Substitutions in a nanobody designed against PqqD

The target is coenzyme PQQ synthesis protein D (PqqD) from Albimonas.

Target sequence: MKSTDLLSRREGVLEARVSDDELVLLGPESEEYFGLDAIASDVWERLESPMTLGALIDALAADYDAPAERIEADLTPAIAALVEGGLLSRAAA

Starting nanobody, numbered sequentially along the chain: QVQLVESGGGLVQAGGSLRLSCAASGSISSFLITGWYRQAPGKQRELVAAINNDGRIYYADSVKGRFTLSRDNAKNTVYLQMNSLKPEDTAVYYCNVYYGEPYWGQGTQVTVSS

In silico complex, binder last:
Amino acid sequence: MKSTDLLSRREGVLEARVSDDELVLLGPESEEYFGLDAIASDVWERLESPMTLGALIDALAADYDAPAERIEADLTPAIAALVEGGLLSRAAA
Amino acid sequence: QVQLVESGGGLVQAGGSLRLSCAASGSISSFLITGWYRQAPGKQRELVAAINNDGRIYYADSVKGRFTLSRDNAKNTVYLQMNSLKPEDTAVYYCNVYYGEPYWGQGTQVTVSS
Repeated sequence: MKSTDLLSRREGVLEARVSDDELVLLGPESEEYFGLDAIASDVWERLESPMTLGALIDALAADYDAPAERIEADLTPAIAALVEGGLLSRAAA
Repeated sequence: QVQLVESGGGLVQAGGSLRLSCAASGSISSFLITGWYRQAPGKQRELVAAINNDGRIYYADSVKGRFTLSRDNAKNTVYLQMNSLKPEDTAVYYCNVYYGEPYWGQGTQVTVSS
């Protein structure tokens, strides 16, 4: 994934709040529930409007006061799983 | 520890209707997501309709306008009203709920003859 990739929520995803900072998602093309940890849930909530991967990493790095490289390393697998699971759309800019 | 009992399946002519019921052993208002899946022979199981705790409902495109999902909290029961049935709706229909983890019913057969 490139920092210029545009990320957005797929249509038809149902979400439910498991706890104060964690969600579960059910996608239209998935027979499995996706449980999101706190950071993945924050990502999902920020994507109420589409964002590029780079903008998302920068925003999280600022809010968590953490190096962007650390944020990218943690987020990239989670975002890839959400795209593969049909919950997020990824478009090359 | 959640037990689900489906009922209402059967054999019906194309154009007919069936109402599936799923009675739960717990309070259905506590379930974060409740829904119906179906699996036809040789196909992957697919989501038919689901409702979340906030009352937002999803329908698969193939059933939109023909099927209606509802729930009755007093009876701890979720319903799937299936109208204008087609042979391609033939499948085993499974009730499913999410409450910390997913729970599945044993399924009920729906057969739509042409």

All structures and binding effects described here are computed predictions that only experiments could confirm.

(1) The first candidate carries Asn52Lys in CDR2 and Tyr98Val in CDR3. In the starting nanobody, Asn52 hydrogen-bonds to the backbone of target Glu15, and Tyr98 rests against target Val24 and Tyr33. In silico, the pair should sharply lower affinity, so the starting design remains the running best. No reliable pose emerges. Losing either the hydrogen bond or the aromatic packing could be responsible.

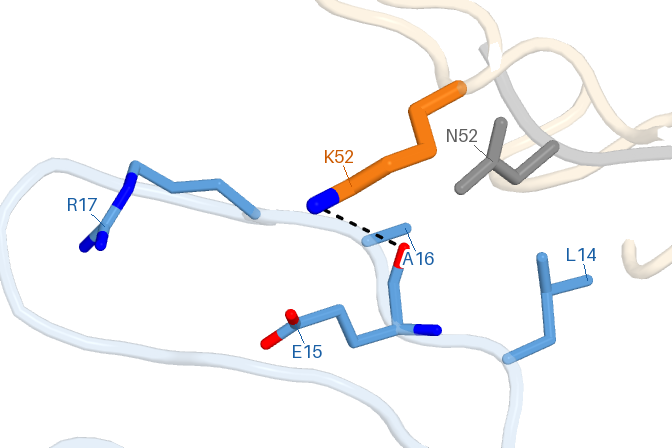
Asn52Lys beside target Leu14, Glu15, Ala16 and Arg17, with the old side chain gray, the new one orange and the target's residues blue. These views use one predicted model apiece and draw its polar contacts as dashes; some don't hold up in repeat predictions, and the text doesn't count them.

(2) Ile33Leu alters a CDR1 residue that contacts target Ala16, Leu26 and Tyr33. Swapped into the running best, it is predicted to impair binding and is not kept. The candidate cannot be placed with confidence. Since leucine matches isoleucine in size and is similarly hydrophobic, side-chain shape probably matters here.

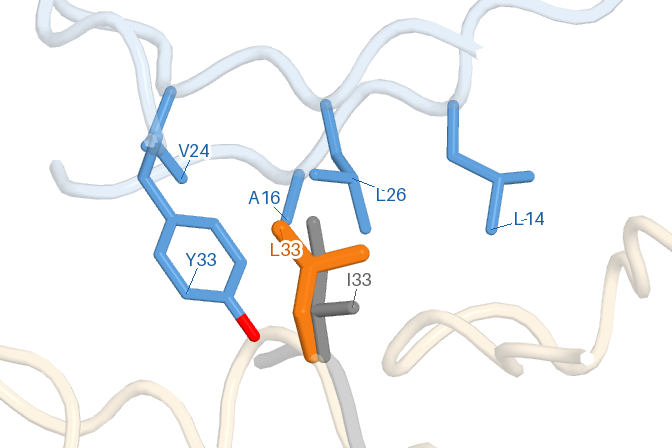
Ile33Leu with target Leu14, Ala16, Val24, Leu26 and Tyr33.

(3) Ile51Leu changes a CDR2 residue that only grazes target Leu14. With this substitution, predicted affinity stays about where it was, and Ile51 is retained. Leucine makes the same marginal contact, suggesting that this side chain contributes little to the interface.

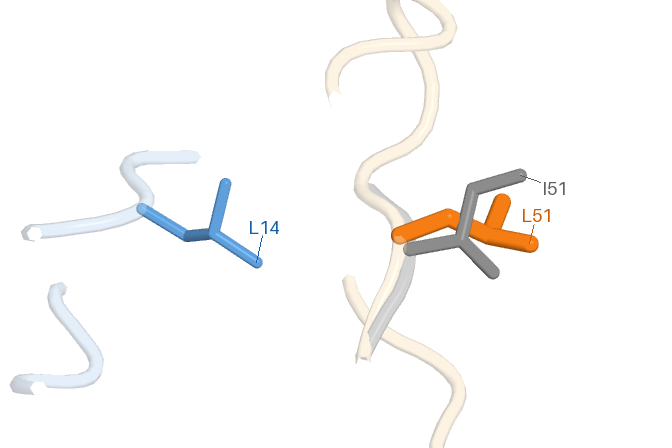
Ile51Leu beside target Leu14.

(4) Val97Phe and Tyr98His alter neighboring CDR3 residues. Val97 brushes target Tyr33, while Tyr98 lies against both that ring and target Val24. The computed consequence is that binding worsens, and neither is kept. Phe97 makes no consistent contact, and His98 touches only target Tyr33. The pose shifts: binder Leu47 moves from target Leu26 to Leu14, binder Asn53 and Tyr58 gain hydrogen bonds to the target backbone at Arg17 and Glu15, respectively, and Tyr58 leaves target Gly12 and Pro28. The smaller, more polar histidine may pack less well, though Phe97 could also contribute.

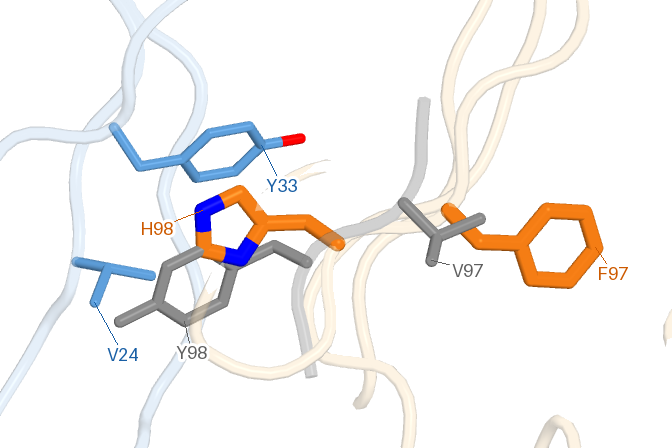
Val97Phe and Tyr98His with target Val24 and Tyr33.

(5) Tyr98Met, made alone, replaces the ring that meets target Val24 and Tyr33. The substitution compromises modelled affinity and is dropped. No dependable pose is found, but the result suggests that a flexible hydrophobic chain cannot stand in for the flat tyrosine ring.

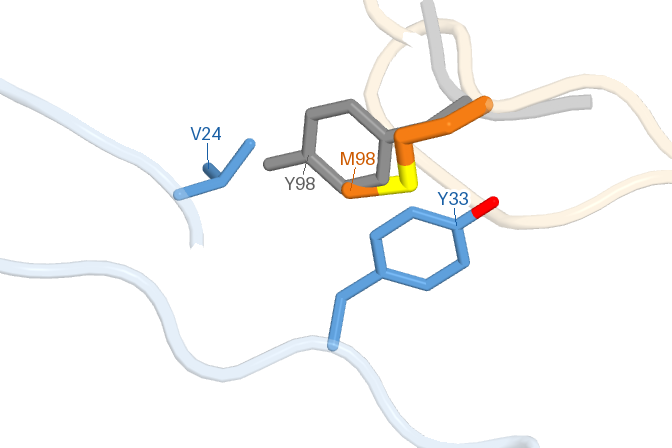
Tyr98Met with target Val24 and Tyr33.

(6) Tyr99Asp and Pro102Lys both lie in CDR3, where Tyr99 has no stable target contact and Pro102 leans on target Tyr33. Incorporating them is expected to boost affinity, and this candidate becomes the running best. Lys102 keeps the ring contact and hydrogen-bonds to the backbone of target Glu31, while Asp99 finds no regular partner. Binder Asn53 gains a hydrogen bond to the target's Arg17 backbone, binder Trp104 meets target Glu31, and binder Asn96 stops packing against target Tyr33. A long, positive side chain plausibly suits this acidic target loop, although the two substitutions cannot be credited separately.

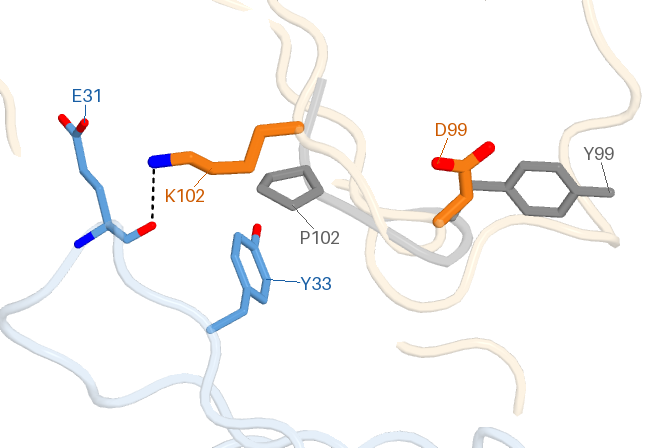
Tyr99Asp and Pro102Lys with target Glu31 and Tyr33.

(7) Asn52Ser is paired with Lys102Asn. Asn52 now touches target Leu14 and Ala16 besides bonding to the Glu15 backbone, and Lys102 engages target Glu31 and Tyr33. In silico, the pair should greatly lower affinity, and it is rejected. The binding geometry is uncertain. Both replacements are shorter and may fail to reach the target backbone.

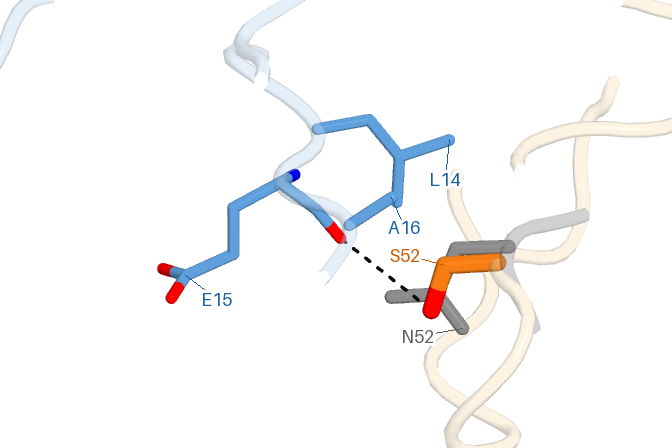
Asn52Ser with target Leu14, Glu15 and Ala16.

(8) This candidate combines Leu32Thr in CDR1 with Tyr58Asn in CDR2. Leu32 contacts target Val18 and Val24, and Tyr58 covers target Gly12, Leu14 and Pro28. Swapped into the running best, the pair leaves predicted binding about the same and is not adopted. Thr32 only skims target Ala16, Val18 and Val24, whereas Asn58 keeps the contact with target Leu14 and hydrogen-bonds to the Gly12 backbone. The new bond may offset the lost packing.

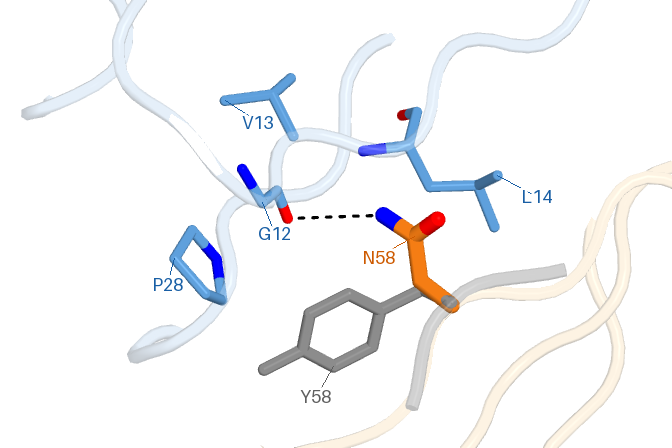
Tyr58Asn with target Gly12, Val13, Leu14 and Pro28.

(9) Asn52Trp replaces the amide that bonds to the target's Glu15 backbone and touches the flanking Leu14 and Ala16. With tryptophan, computed affinity falls steeply, so Asn52 stays. No convincing pose results. The bulky indole probably cannot reproduce the close polar fit of asparagine against this strand.

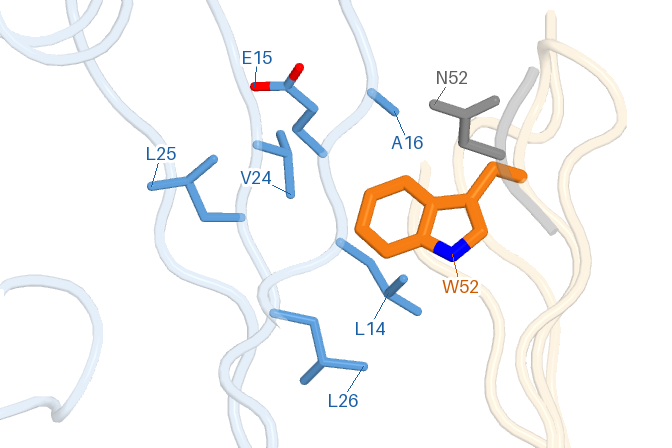
Asn52Trp with target Leu14 to Ala16 and Val24 to Leu26.

(10) Ile33Asp changes a side chain now surrounded by target Leu14, Ala16, Leu26 and Tyr33. The predicted consequence is that binding worsens greatly, and the substitution is discarded. The complex cannot be modelled reliably. Burying a carboxylate in this largely nonpolar patch would probably cost it favorable contacts with water for little return.

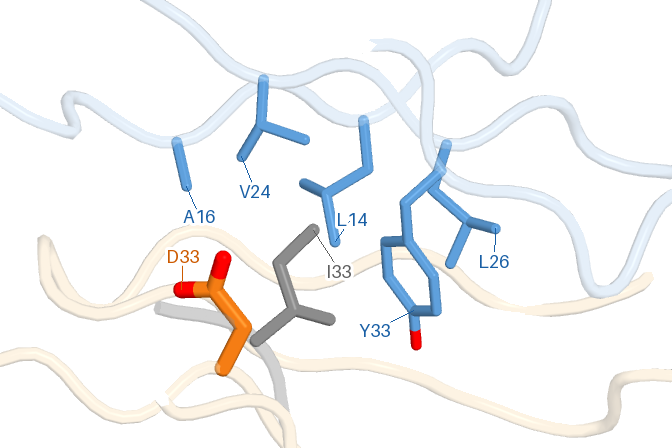
Ile33Asp, laid onto the earlier design's pose, with target Leu14, Ala16, Val24, Leu26 and Tyr33.

(11) Ile33Val shortens the same side chain, which contacts target Leu14, Ala16, Leu26 and Tyr33, by one carbon. The substitution boosts predicted affinity and joins the running best. Val33 touches only target Leu14 and Tyr33. Binder Tyr58 gains a hydrogen bond to the target's Glu15 backbone while leaving Gly12 and Pro28, and binder Asn52 loses contact with target Leu14. Valine keeps the nonpolar, beta-branched shape, and its smaller size may let CDR2 settle better against the strand.

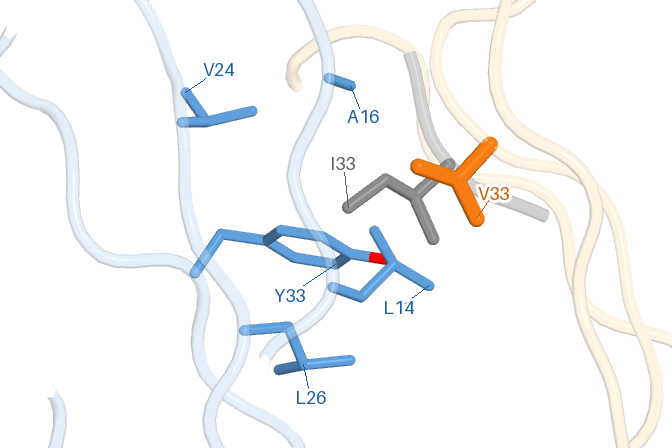
Ile33Val with target Leu14, Ala16, Val24, Leu26 and Tyr33.

(12) Leu32Ile accompanies Tyr98Leu. In the running best, Leu32 rests on target Val18 and Tyr98 on target Tyr33. Incorporating both is expected to reduce affinity severely, and neither is kept. No trustworthy pose is available. Loss of the ring is a plausible cause, as with Tyr98Met, but Ile32 may share the responsibility.

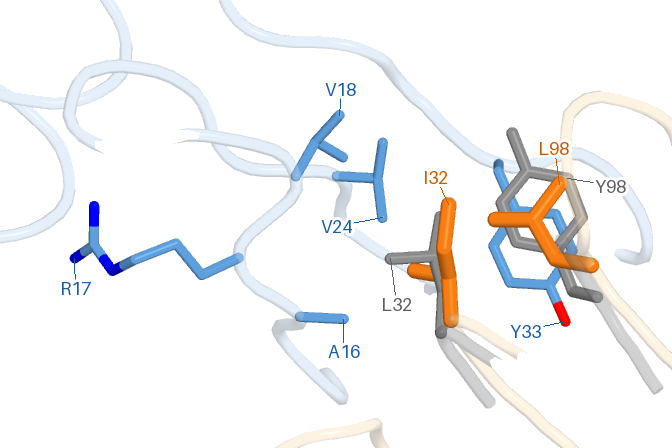
Leu32Ile and Tyr98Leu with target Ala16, Arg17, Val18, Val24 and Tyr33.

(13) Tyr58Leu and Tyr98Phe replace two tyrosines. Tyr58 touches target Leu14 and bonds to the Glu15 backbone, while Tyr98 contacts target Tyr33. In silico, the pair should lower affinity, so both tyrosines stay. Leu58 packs against target Gly12 and Leu14, Phe98 meets target Val24 and Tyr33, and binder Asn52 regains target Leu14. The added packing may not repay the lost hydrogen bond at position 58, although the hydroxyl of Tyr98 could also matter.

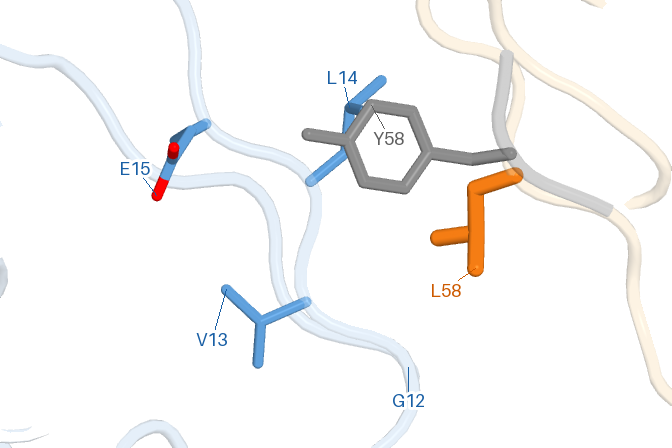
Tyr58Leu with target Gly12, Val13, Leu14 and Glu15.

(14) Tyr98Val, now made alone, changes the residue lying against target Tyr33. Swapped into the running best, it strongly impairs modelled binding and is rejected. Its contacts cannot be assigned with confidence. Valine lacks both the ring and the reach of tyrosine, so this substitution could account for much of the loss in the first candidate.

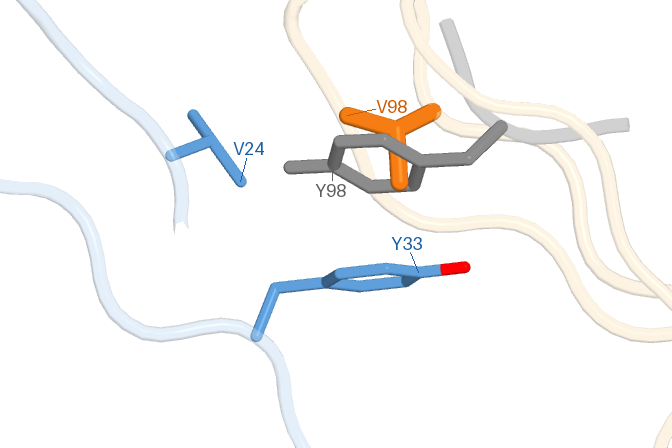
Tyr98Val with target Val24 and Tyr33.

(15) Val33Ile is combined with Lys102Glu. Val33 contacts target Leu14 and Tyr33, while Lys102 bonds to the target's Glu31 backbone and now forms a salt bridge with target Glu32. With this pair, predicted affinity falls, and the running best stands. In a shifted pose, Ile33 meets target Ala16, Leu26 and Tyr33, and Glu102 touches only target Tyr33. Binder Tyr37 and Arg45 lose target Glu31, and binder Asn52 loses target Ala16. Starting contacts return between binder Leu47, Tyr58 and Asn96 and target Leu26, Pro28 and Tyr33, respectively. Repulsion from the acidic loop is plausible, but the candidate also undoes the favorable Ile33Val.

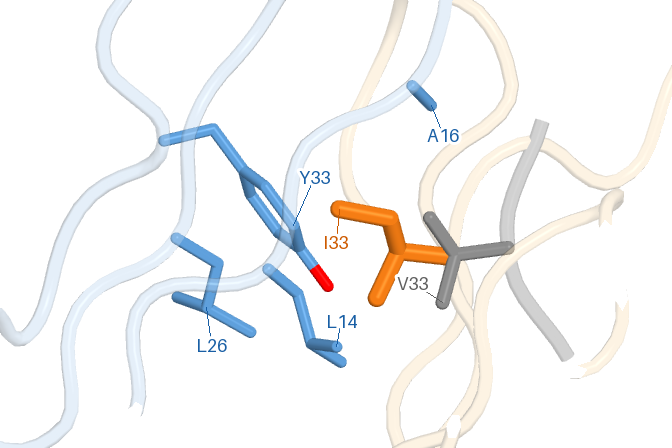
Val33Ile with target Leu14, Ala16, Leu26 and Tyr33.

(16) Asn52Thr comes with Tyr98Leu. Asn52 bonds to the target's Glu15 backbone and touches Ala16, and Tyr98 sits on target Tyr33. The computed consequence is much weaker binding, and both are dropped. No pose is well supported. The backbone bond and the ring contact may both be disrupted, in unknown proportions.

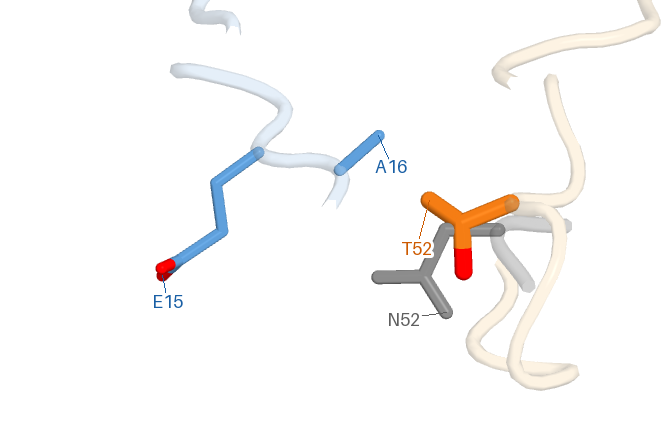
Asn52Thr with target Glu15 and Ala16.

(17) Tyr58Asn, this time alone, replaces the residue that touches target Leu14 and bonds to the Glu15 backbone. The substitution compromises predicted affinity and is not kept. Asn58 still meets target Leu14 but bonds to the Gly12 backbone instead. Binder Asn52 and Arg56 gain contact with target Leu14, and binder Tyr98 with target Val24. The contrast with candidate 8 may arise because Tyr58 then had no bond to target Glu15 to lose, although that candidate also carried Leu32Thr.

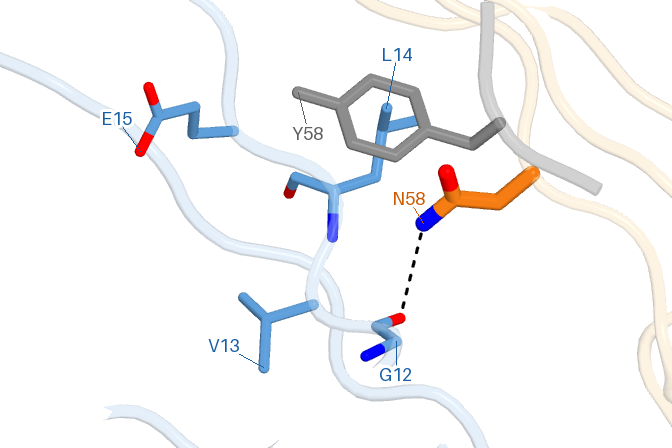
Tyr58Asn with target Gly12, Val13, Leu14 and Glu15.

(18) Asn52Asp puts a carboxylate in place of the amide that bonds to the target's Glu15 backbone and touches Ala16. Incorporating it is expected to reduce affinity sharply, and Asn52 is retained. The pose is unresolved. Because the two residues are nearly the same size, the loss probably reflects a missing hydrogen-bond donor, a negative charge near target Glu15, or both.

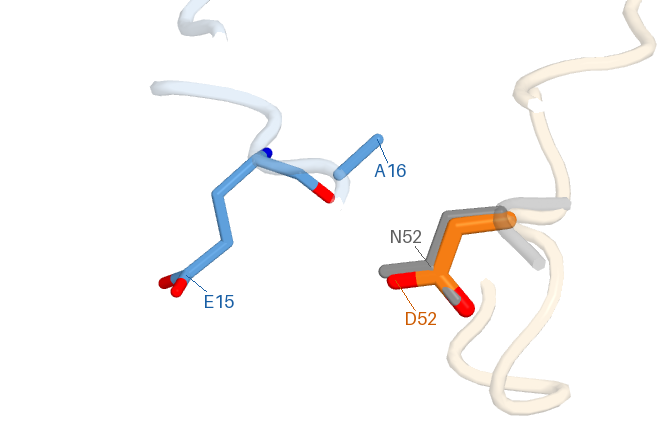
Asn52Asp, laid onto the earlier design's pose, with target Glu15 and Ala16.

The best design overall is candidate 11, which carries Ile33Val, Tyr99Asp and Pro102Lys. It is predicted to bind far better than the starting nanobody, and its interface is modelled with moderate confidence.

Final sequence: QVQLVESGGGLVQAGGSLRLSCAASGSISSFLVTGWYRQAPGKQRELVAAINNDGRIYYADSVKGRFTLSRDNAKNTVYLQMNSLKPEDTAVYYCNVYDGEKYWGQGTQVTVSS

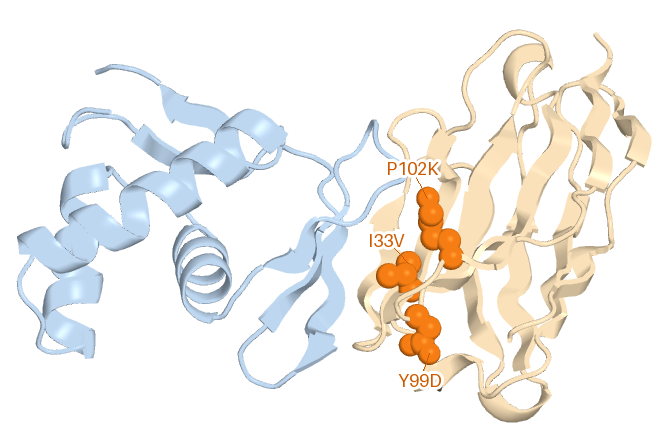
The final complex, with the target pale blue, the binder pale orange and the side chains that differ from the start as orange spheres.

The predictions favor a binder that hydrogen-bonds to the target strand running from Leu14 to Val18. Binder Asn52 and Tyr58 engage its backbone at Glu15, supported by binder Asn53 at the Arg17 backbone, binder Arg56 in a salt bridge with Glu15, and binder Leu32 against Val18. Position 52 appears to need a small, neutral amide: tryptophan and aspartate are each strongly disfavored, as are pairs containing lysine, serine or threonine. Tyrosine is preferred at position 58 once its backbone bond forms.

At the nonpolar patch around target Leu14 and Tyr33, the predictions favor a small, beta-branched hydrophobic residue at binder position 33, with valine ahead of isoleucine, and leucine and especially aspartate best avoided. Binder position 98 is best left as tyrosine. Methionine and valine each weaken predicted binding, while histidine, leucine and phenylalanine appear only in unfavorable pairs.

Finally, the target loop bearing Glu31 and Glu32 appears to favor positive partners, supplied by binder Arg45 and Lys102, with binder Tyr37 and Trp104 packing alongside. Since position 102 is never changed alone, the predictions support keeping Lys102 together with Asp99 and, more tentatively, avoiding an acidic residue at 102.